Researcher: A glutamate on a helix, met by neighbouring CDR1 residues of a nanobody, marks this site on a YCII-related domain-containing protein.

Target: MKEYVVLIIGDADRWWITMTDEERKAGYAVYGRFGEELAKRGHQVTGGAELHRPTTAKTVRAGGGPVTDGPFAESAEQVGGFYQVKTENLDDLLECCRLLAELGDVIEVRPVVTDEERAAS

Starting nanobody: EVQLLESGGGEVQPGGSLRLSCAASGFTFSSRNMHWYRQAPGKQREWVSTILTDGVALYAESVKGRFTISRDNAKNTLYLQMSSLRAEDTAVYYCARYSTDIPGKKVWGQGTLVTVKP

Modelled complex:
């Protein structure tokens, strides 16, 4: 199996500010279905988390300056969460990810560099 | 061009029924989750219901058991069957889909007015 990170990218503040509690709960139900679909289709979730809003981030830069509040990137689009997934079928994992994309976020799936690949470079 | 066109609004007595339609064009309707929202005068737009691409329906608690969302993928049409209507259901009803291009943004119809007379 190869390992991938599934990144959920969108406007997490707009998510929390504009959605009602009921709309957000409906979205979490779709995340539940996503987890079930991954398991049913043989994709192995090995980790993941939902992240707090970007305003809670702390940013550390080179040069010994102060730690600043907020994310480094000044983009409206931020990582709101992620999964670590092992699979033998990337195309099928991408099809499962459509469940999350239809919640209005962008889903980016990126392979993890293996220890063997790192050692060979 | 993506277009969403709601219809079927009107005046109705309390306890009555209406069926709203949303005609969709300019995209592959069957591949998209579809939503109903409503906006009462002076209030923020609120979520009513969502139907997933496989037909699974989700509802706000305030409408559960009274409203039924459905879709006809052959006709590119979203429906909202409303029954046991109450004065608090008076609002402009919108169908919506998430934008493909801008994360988190929705594409909206122009809305259809539902008035439940006291």
């Amino acid at each position: 199996m190869k390992e991938y990170v599934v990144l959920i990218i969108g406007d997490a503040d707009r998510w929390w500010i504009t959605m009602t509690d009921e709309e957000r709960k409906a979205g979490y139900a779709v995340y539940g279905r996503f987890g079930e679909e991954l398991a049913k289709r043989g994709h192995q979730v090995t980790g993941g988390a939902e992240l707090h809003r970007p305003t809670t981030a702390k940013t550390v830069r080179a040069g010994g300056g102060p730690v600043t509040d907020g994310p480094f990137a000044e983009s409206a689009e931020q990582v709101g969460g992620f999964y670590q997934v092992k699979t033998e079928n990337l195309d099928d994992l991408l099809e499962c990810c459509r469940l999350l994309a239809e919640l209005g976020d962008v889903i980016e799936v990126r392979p993890v560099v293996t220890d063997e690949e790192r050692a060979a470079s | 061009e993506v277009q969403l066109l709601e219809s079927g609004g009107g005046e109705v007595q309390p306890g009555g029924s209406l069926r709203l339609s949303c005609a969709a064009s300019g995209f592959t309707f069957s591949s998209r989750n579809m939503h109903w929202y409503r906006q009462a005068p002076g209030k923020q737009r609120e979520w009513v219901s969502t139907i997933l691409t496989d037909g699974v329906a989700l509802y706000a608690e305030s409408v559960k058991g009274r409203f039924t969302i459905s879709r006809d993928n052959a006709k590119n049409t979203l429906y909202l069957q409303m029954s046991s209507l109450r004065a608090e259901d008076t609002a402009v009803y919108y169908c919506a889909r998430y934008s493909t291009d801008i994360p988190g943004k929705k594409v909206w119809g122009q809305g259809t007015l539902v008035t439940v007379k006291p």

Modeller: That is target Glu102; numbering is sequential along each chain, not by an antibody scheme. All structures and binding outcomes here are computed, not measured. Each trial mutates the current lead, initially this nanobody, and only improvements carry forward.

Researcher: What's the verdict on Arg32→Tyr in CDR1?

Modeller: Unfavorable: predicted binding is far weaker. Binder Arg32 lies against target Glu102 and forms a salt bridge, which neutral tyrosine cannot do. The variant's own placement is uncertain.

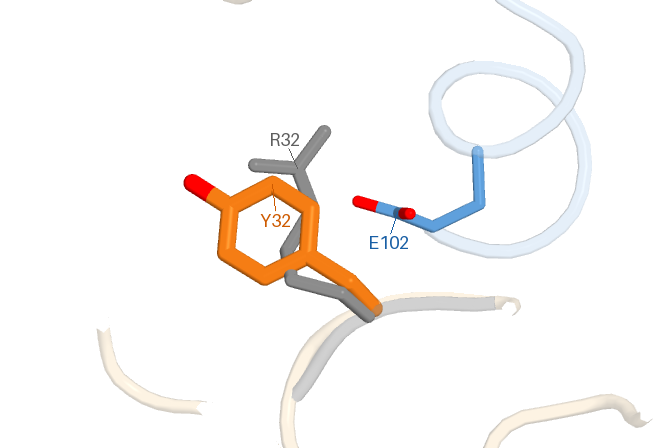
Arg32→Tyr overlaid on the earlier pose, with the old side chain gray, the new orange and target Glu102 blue. Here and below, any dashes link polar atoms that lie close in one sampled model; the discussion ignores those that don't recur across predictions.

Researcher: Does Lys105→Gly in CDR3 make the binder stickier?

Modeller: No, it is predicted to be far less sticky. The lysine has no stable target contact and the variant no reliable pose, so contacts don't explain this. Glycine may loosen the loop.

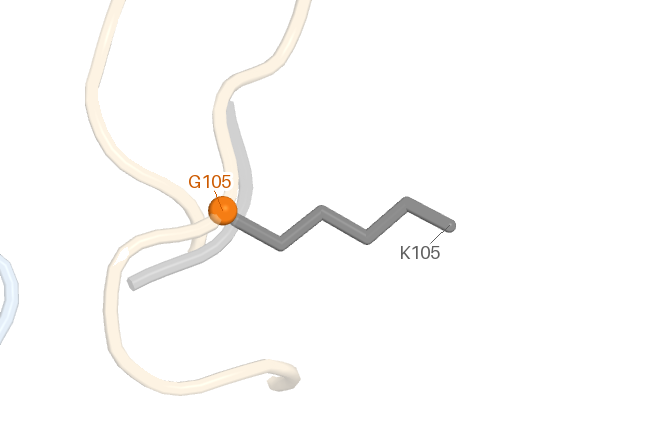
Lys105→Gly overlaid on the earlier pose, with no target residue close enough to draw.

Researcher: With Asp54→Gly, Ile102→Thr and Gly104→Phe, does it hold on as well?

Modeller: No, its predicted hold is weaker and its pose uncertain. In the current lead, CDR2's Asp54 pairs with target Arg33. In CDR3, Ile102 has no lasting contact, while Gly104 hydrogen-bonds backbone to backbone with the target's own Gly104. Lost charge or added bulk could be responsible.

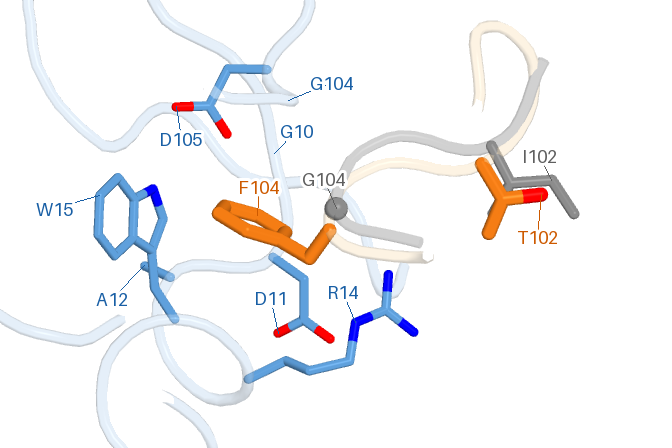
Gly104→Phe and Ile102→Thr overlaid on the earlier pose, near target Arg14, Trp15 and Gly104.

Researcher: Is it true, as my colleague thinks, that Asp54→Tyr binds more poorly?

Modeller: Yes, predicted binding is much poorer. No dependable pose emerges, but losing the negative charge facing target Arg33 is a plausible cause.

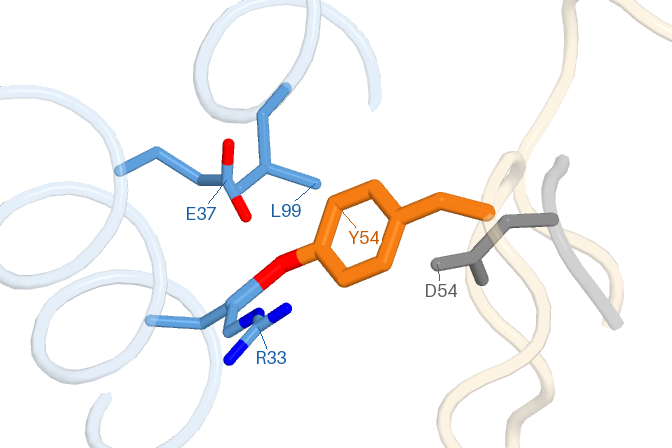
Asp54→Tyr with target Arg33, Glu37 and Leu99.

Researcher: Would it lose grip with Asn33→Val, Leu52→Ile and Tyr98→Trp?

Modeller: Yes, its modelled grip loosens greatly. These span all three CDRs: Asn33 meets target Glu102, Leu52 rests on target Val30 and Arg33, and Tyr98 on target Leu103 and Gly104. The new shapes may fit badly, but the pose is uncertain and no mutation is isolated.

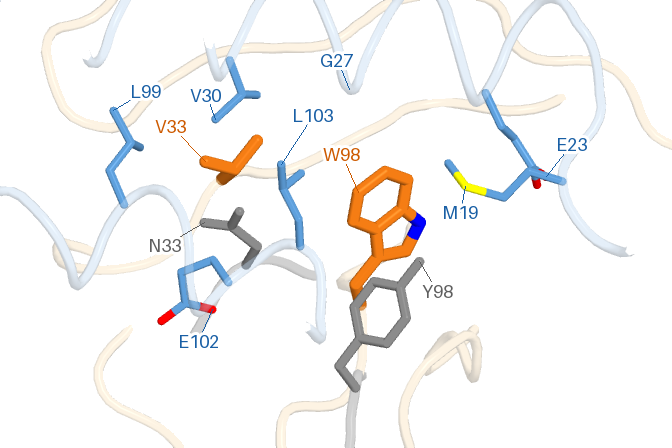
Tyr98→Trp and Asn33→Val with target Val30, Glu102 and Leu103.

Researcher: Would Leu52→Trp, Val56→Gln and Ile102→Trp help or hurt?

Modeller: Hurt badly, the prediction says. Of the original residues, only Leu52 sits firmly against the target; CDR2's Val56 just grazes target Arg33. Tryptophan might crowd that helix, though the variant cannot be placed reliably.

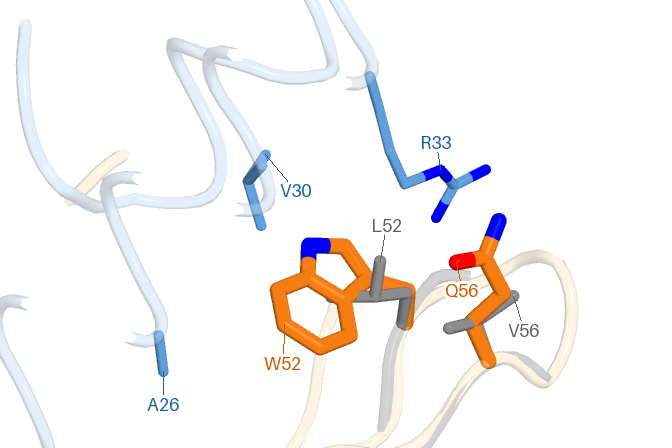
Leu52→Trp and Val56→Gln overlaid on the earlier pose, near target Ala26, Val30 and Arg33.

Researcher: What's the verdict on Arg32→Asn?

Modeller: Unfavorable: much weaker predicted binding, with no trustworthy pose. Asparagine is polar but short and neutral, which suggests that target Glu102 calls for arginine's reach and charge.

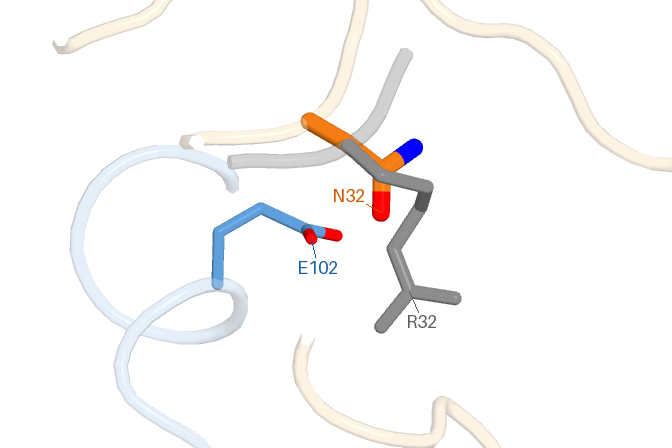
Arg32→Asn with target Glu102.

Researcher: Does Pro103→Lys in CDR3 make it stickier?

Modeller: No, it is expected to be far less sticky. The proline nestles against target Glu77 and Val106. Flexible lysine may sacrifice that compact fit and the loop's rigidity, though its placement is unclear.

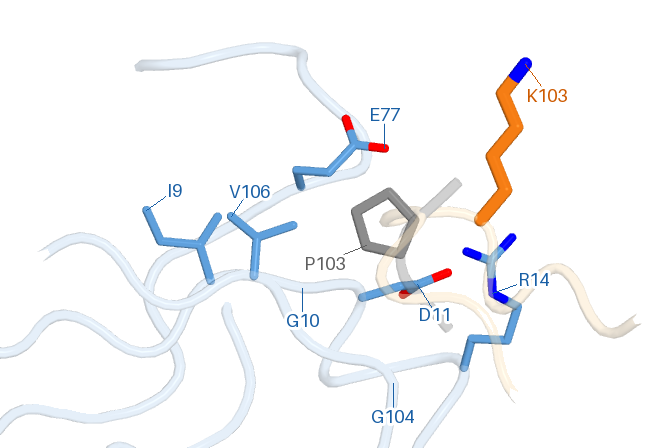
Pro103→Lys overlaid on the earlier pose, near target Arg14, Glu77 and Val106.

Researcher: Does the Val56→Asp variant hold on as well as before?

Modeller: Yes, about as well in the prediction, so valine stays. A glancing contact with target Arg33 becomes a salt bridge. That arginine already has binder Asp54 as a partner, so another may barely repay the cost of shedding water.

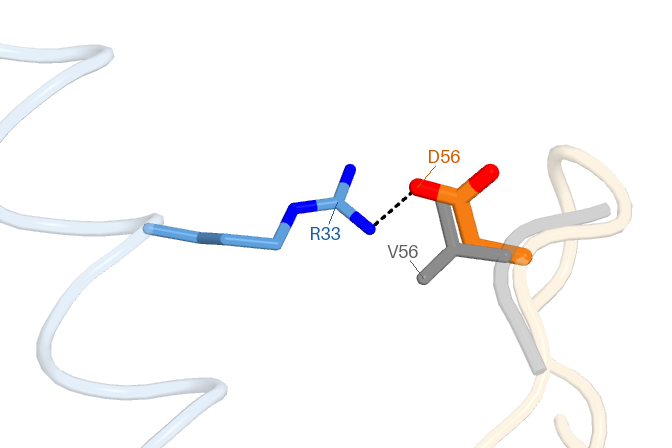
Val56→Asp with target Arg33.

Researcher: My colleague expects poorer binding from Arg32→Tyr, Asn33→Phe and Thr100→Ser together. Do you agree?

Modeller: No, predicted binding is far stronger, and this becomes the current lead. Phe33 keeps the backbone hydrogen bond and contact with target Glu102 while reaching target Val30, Leu99 and Leu103. Tyr32 only brushes Glu102, binder Leu52 loses touch with Val30, and CDR3's position 100 has no lasting contact either way. Covering that hydrophobic patch with a ring probably explains the gain, though Phe33 is not isolated.

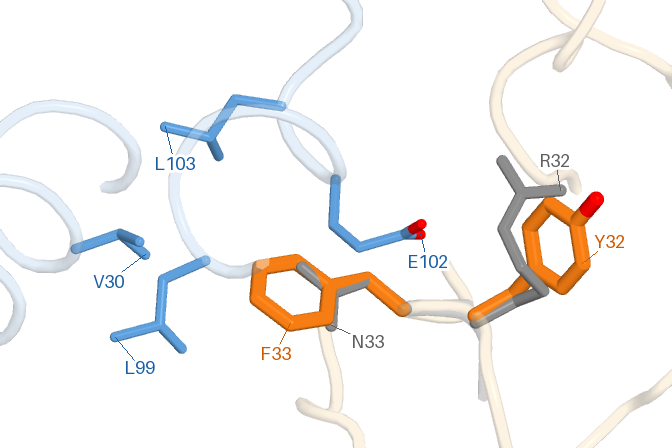
Asn33→Phe and Arg32→Tyr with target Val30, Leu99, Glu102 and Leu103.

Researcher: Would it now lose grip with Tyr32→Arg?

Modeller: No, its computed grip tightens, making this the current lead, with Phe33 and Ser100 retained. Arginine restores the close contact and salt bridge with target Glu102, so the previous gain apparently comes despite the tyrosine.

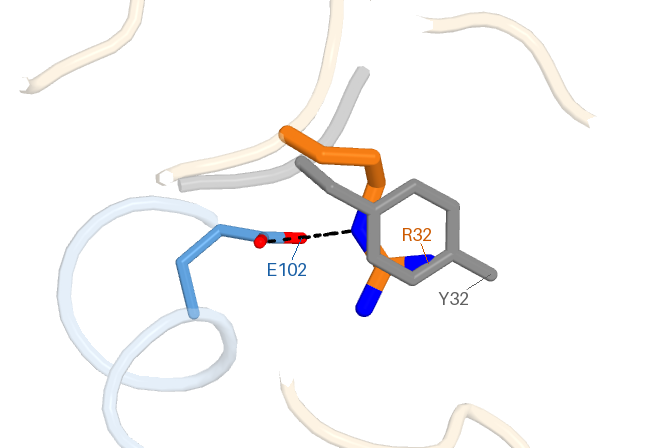
Tyr32→Arg with target Glu102.

Researcher: Would Val56→Ala help or hurt?

Modeller: Neither, really: predicted binding is similar, and the current lead stands. Both side chains merely skim target Arg33, consistent with a tolerant position at the rim.

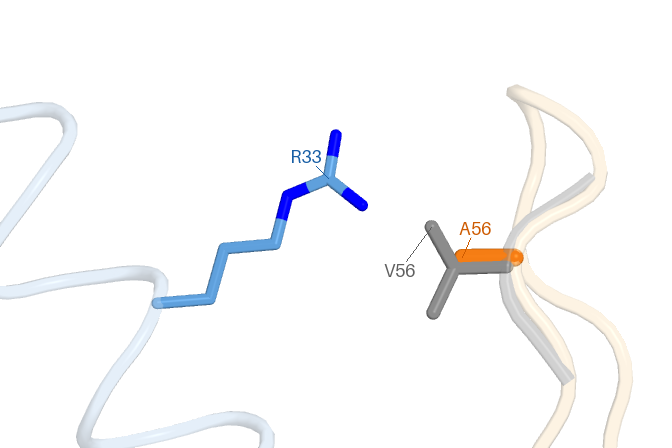
Val56→Ala with target Arg33.

Researcher: What's the verdict on Phe33→Asn, Tyr98→Trp and Pro103→Gln?

Modeller: Unfavorable: far weaker predicted binding, without a reliable pose. This removes the ring over the hydrophobic patch, the proline beside target Val106, and a tyrosine that now also touches and hydrogen-bonds to target Arg14. Any of these losses could matter.

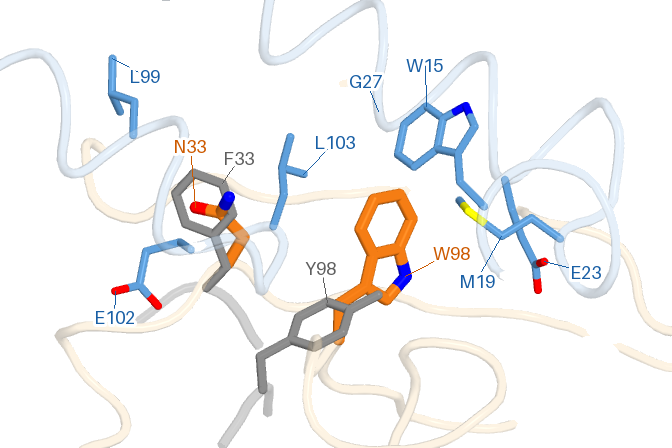
Tyr98→Trp and Phe33→Asn with target Met19, Leu99, Glu102 and Leu103.

Researcher: Do Arg32→Tyr, Leu58→Phe and Ser100→Pro make it stickier?

Modeller: No, it is modelled as less sticky. In CDR2, Phe58 extends leucine's contact with target Ala26 to Ala29 and Val30, while position 100 still has no stable contact. Tyr32 rests on target Glu102 without the salt bridge, and framework Glu61 comes near the like-charged target Glu22. Poorer electrostatics or a stiffened loop may outweigh the extra packing.

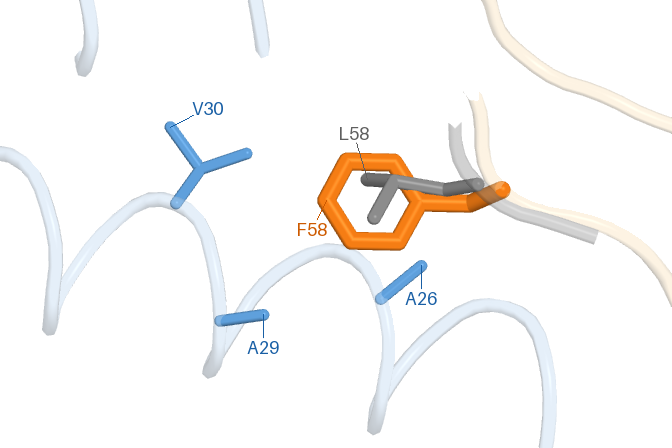
Leu58→Phe with target Ala26, Ala29 and Val30.

Researcher: Does the Asp54→Pro variant hold on as well?

Modeller: No, its predicted hold is much weaker. The salt bridge with target Arg33 dwindles to a faint touch. The missing charge is the likely cause, and proline may also constrain CDR2.

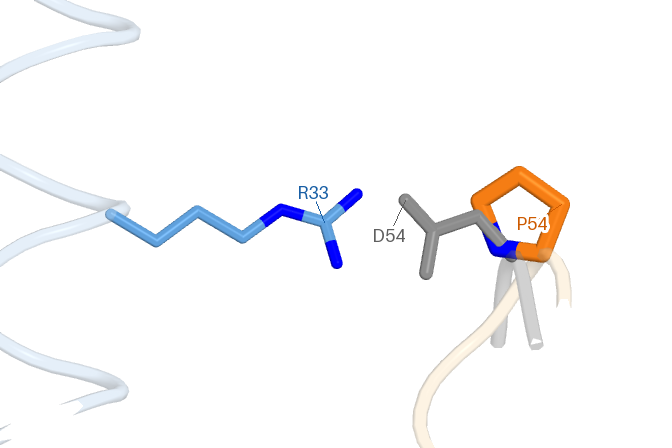
Asp54→Pro with target Arg33.

Researcher: Does Asp54→Gln bind more poorly, as my colleague suspects?

Modeller: Yes, far more poorly in the prediction. Glutamine loses the bridge to target Arg33 and finds no lasting contact. It can hydrogen-bond but is neutral, so polarity alone seems insufficient.

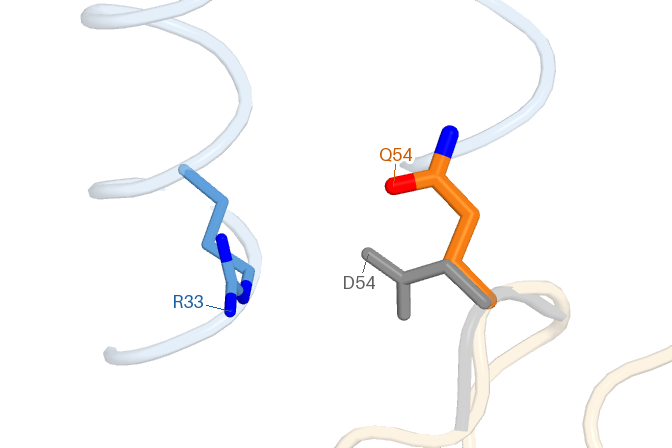
Asp54→Gln with target Arg33.

Researcher: Would it lose grip with Leu52→Ile, Leu58→Ser and Pro103→Asn?

Modeller: Yes, its expected grip loosens sharply. Position 52 shifts from target Val30 to Arg33, and small, polar Ser58 hardly reaches target Ala26. Asn103 keeps proline's contacts and adds a hydrogen bond to target Glu77, which apparently cannot offset lost hydrophobic packing or loop rigidity.

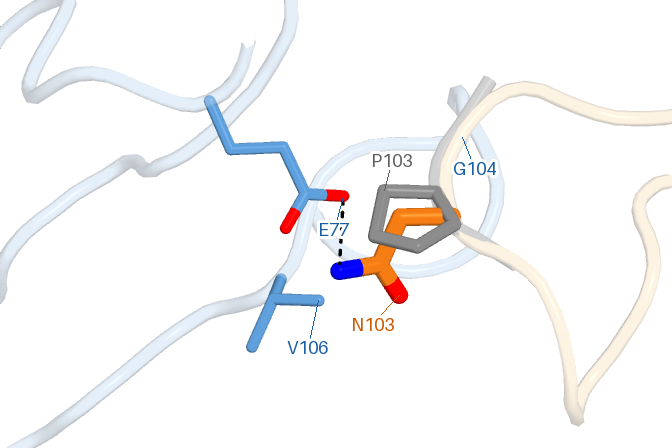
Pro103→Asn with target Glu77, Gly104 and Val106.

Researcher: Would Leu52→Asn, Asp54→Tyr and Tyr98→Leu help or hurt?

Modeller: Hurt severely, by prediction. They remove the leucine on target Val30, the charge facing target Arg33 and the tyrosine bonded to target Arg14. The pose is uncertain, and their effects cannot be separated.

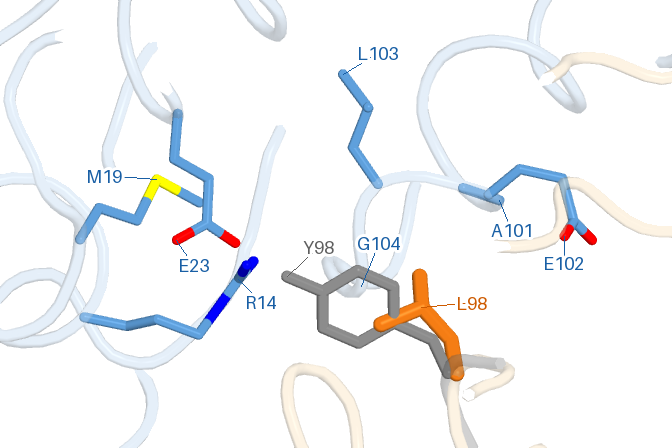
Tyr98→Leu overlaid on the earlier pose, near target Arg14, Leu103 and Gly104.

Researcher: Which variant ranks highest overall?

Modeller: The starting nanobody with Asn33→Phe and Thr100→Ser. Its predicted binding is far stronger than the start's, and its interface is confidently modelled.

Final nanobody: EVQLLESGGGEVQPGGSLRLSCAASGFTFSSRFMHWYRQAPGKQREWVSTILTDGVALYAESVKGRFTISRDNAKNTLYLQMSSLRAEDTAVYYCARYSSDIPGKKVWGQGTLVTVKP

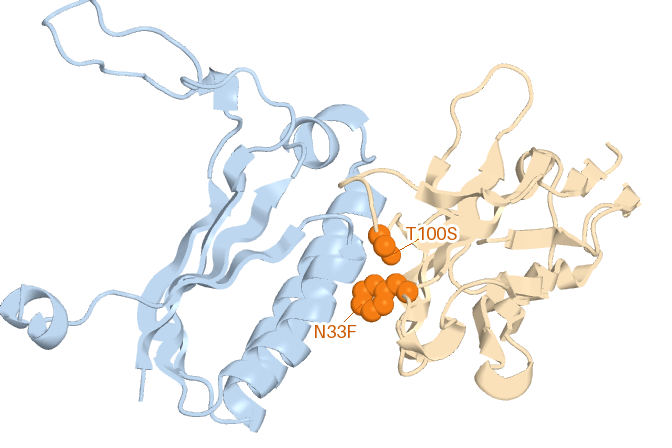
The final complex, with the target pale blue, the binder pale orange and its Phe33 and Ser100 side chains as orange spheres.

Researcher: What does this target want from a binder?

Modeller: The predictions favor hydrophobic packing flanked by complementary charges. Single mutations support binder Arg32 opposite target Glu102 and binder Asp54 opposite target Arg33. Combined mutations point to an aromatic Phe33 over target Val30, Leu99 and Leu103, and to nonpolar Leu52 and Leu58 on target Val30 and Ala26.

The favored CDR3 keeps Tyr98 against target Arg14 and Leu103, compact Pro103 beside target Val106, and Gly104 with its backbone hydrogen bond. Framework Tyr37, Trp47 and Glu61 meet the target helix around Glu22 and Glu23, but go untested. Binder position 56 tolerates alanine or aspartate.

The predictions argue against neutralizing either salt bridge, replacing binder Pro103 with lysine or Lys105 with glycine, and giving up established contacts to add new ones.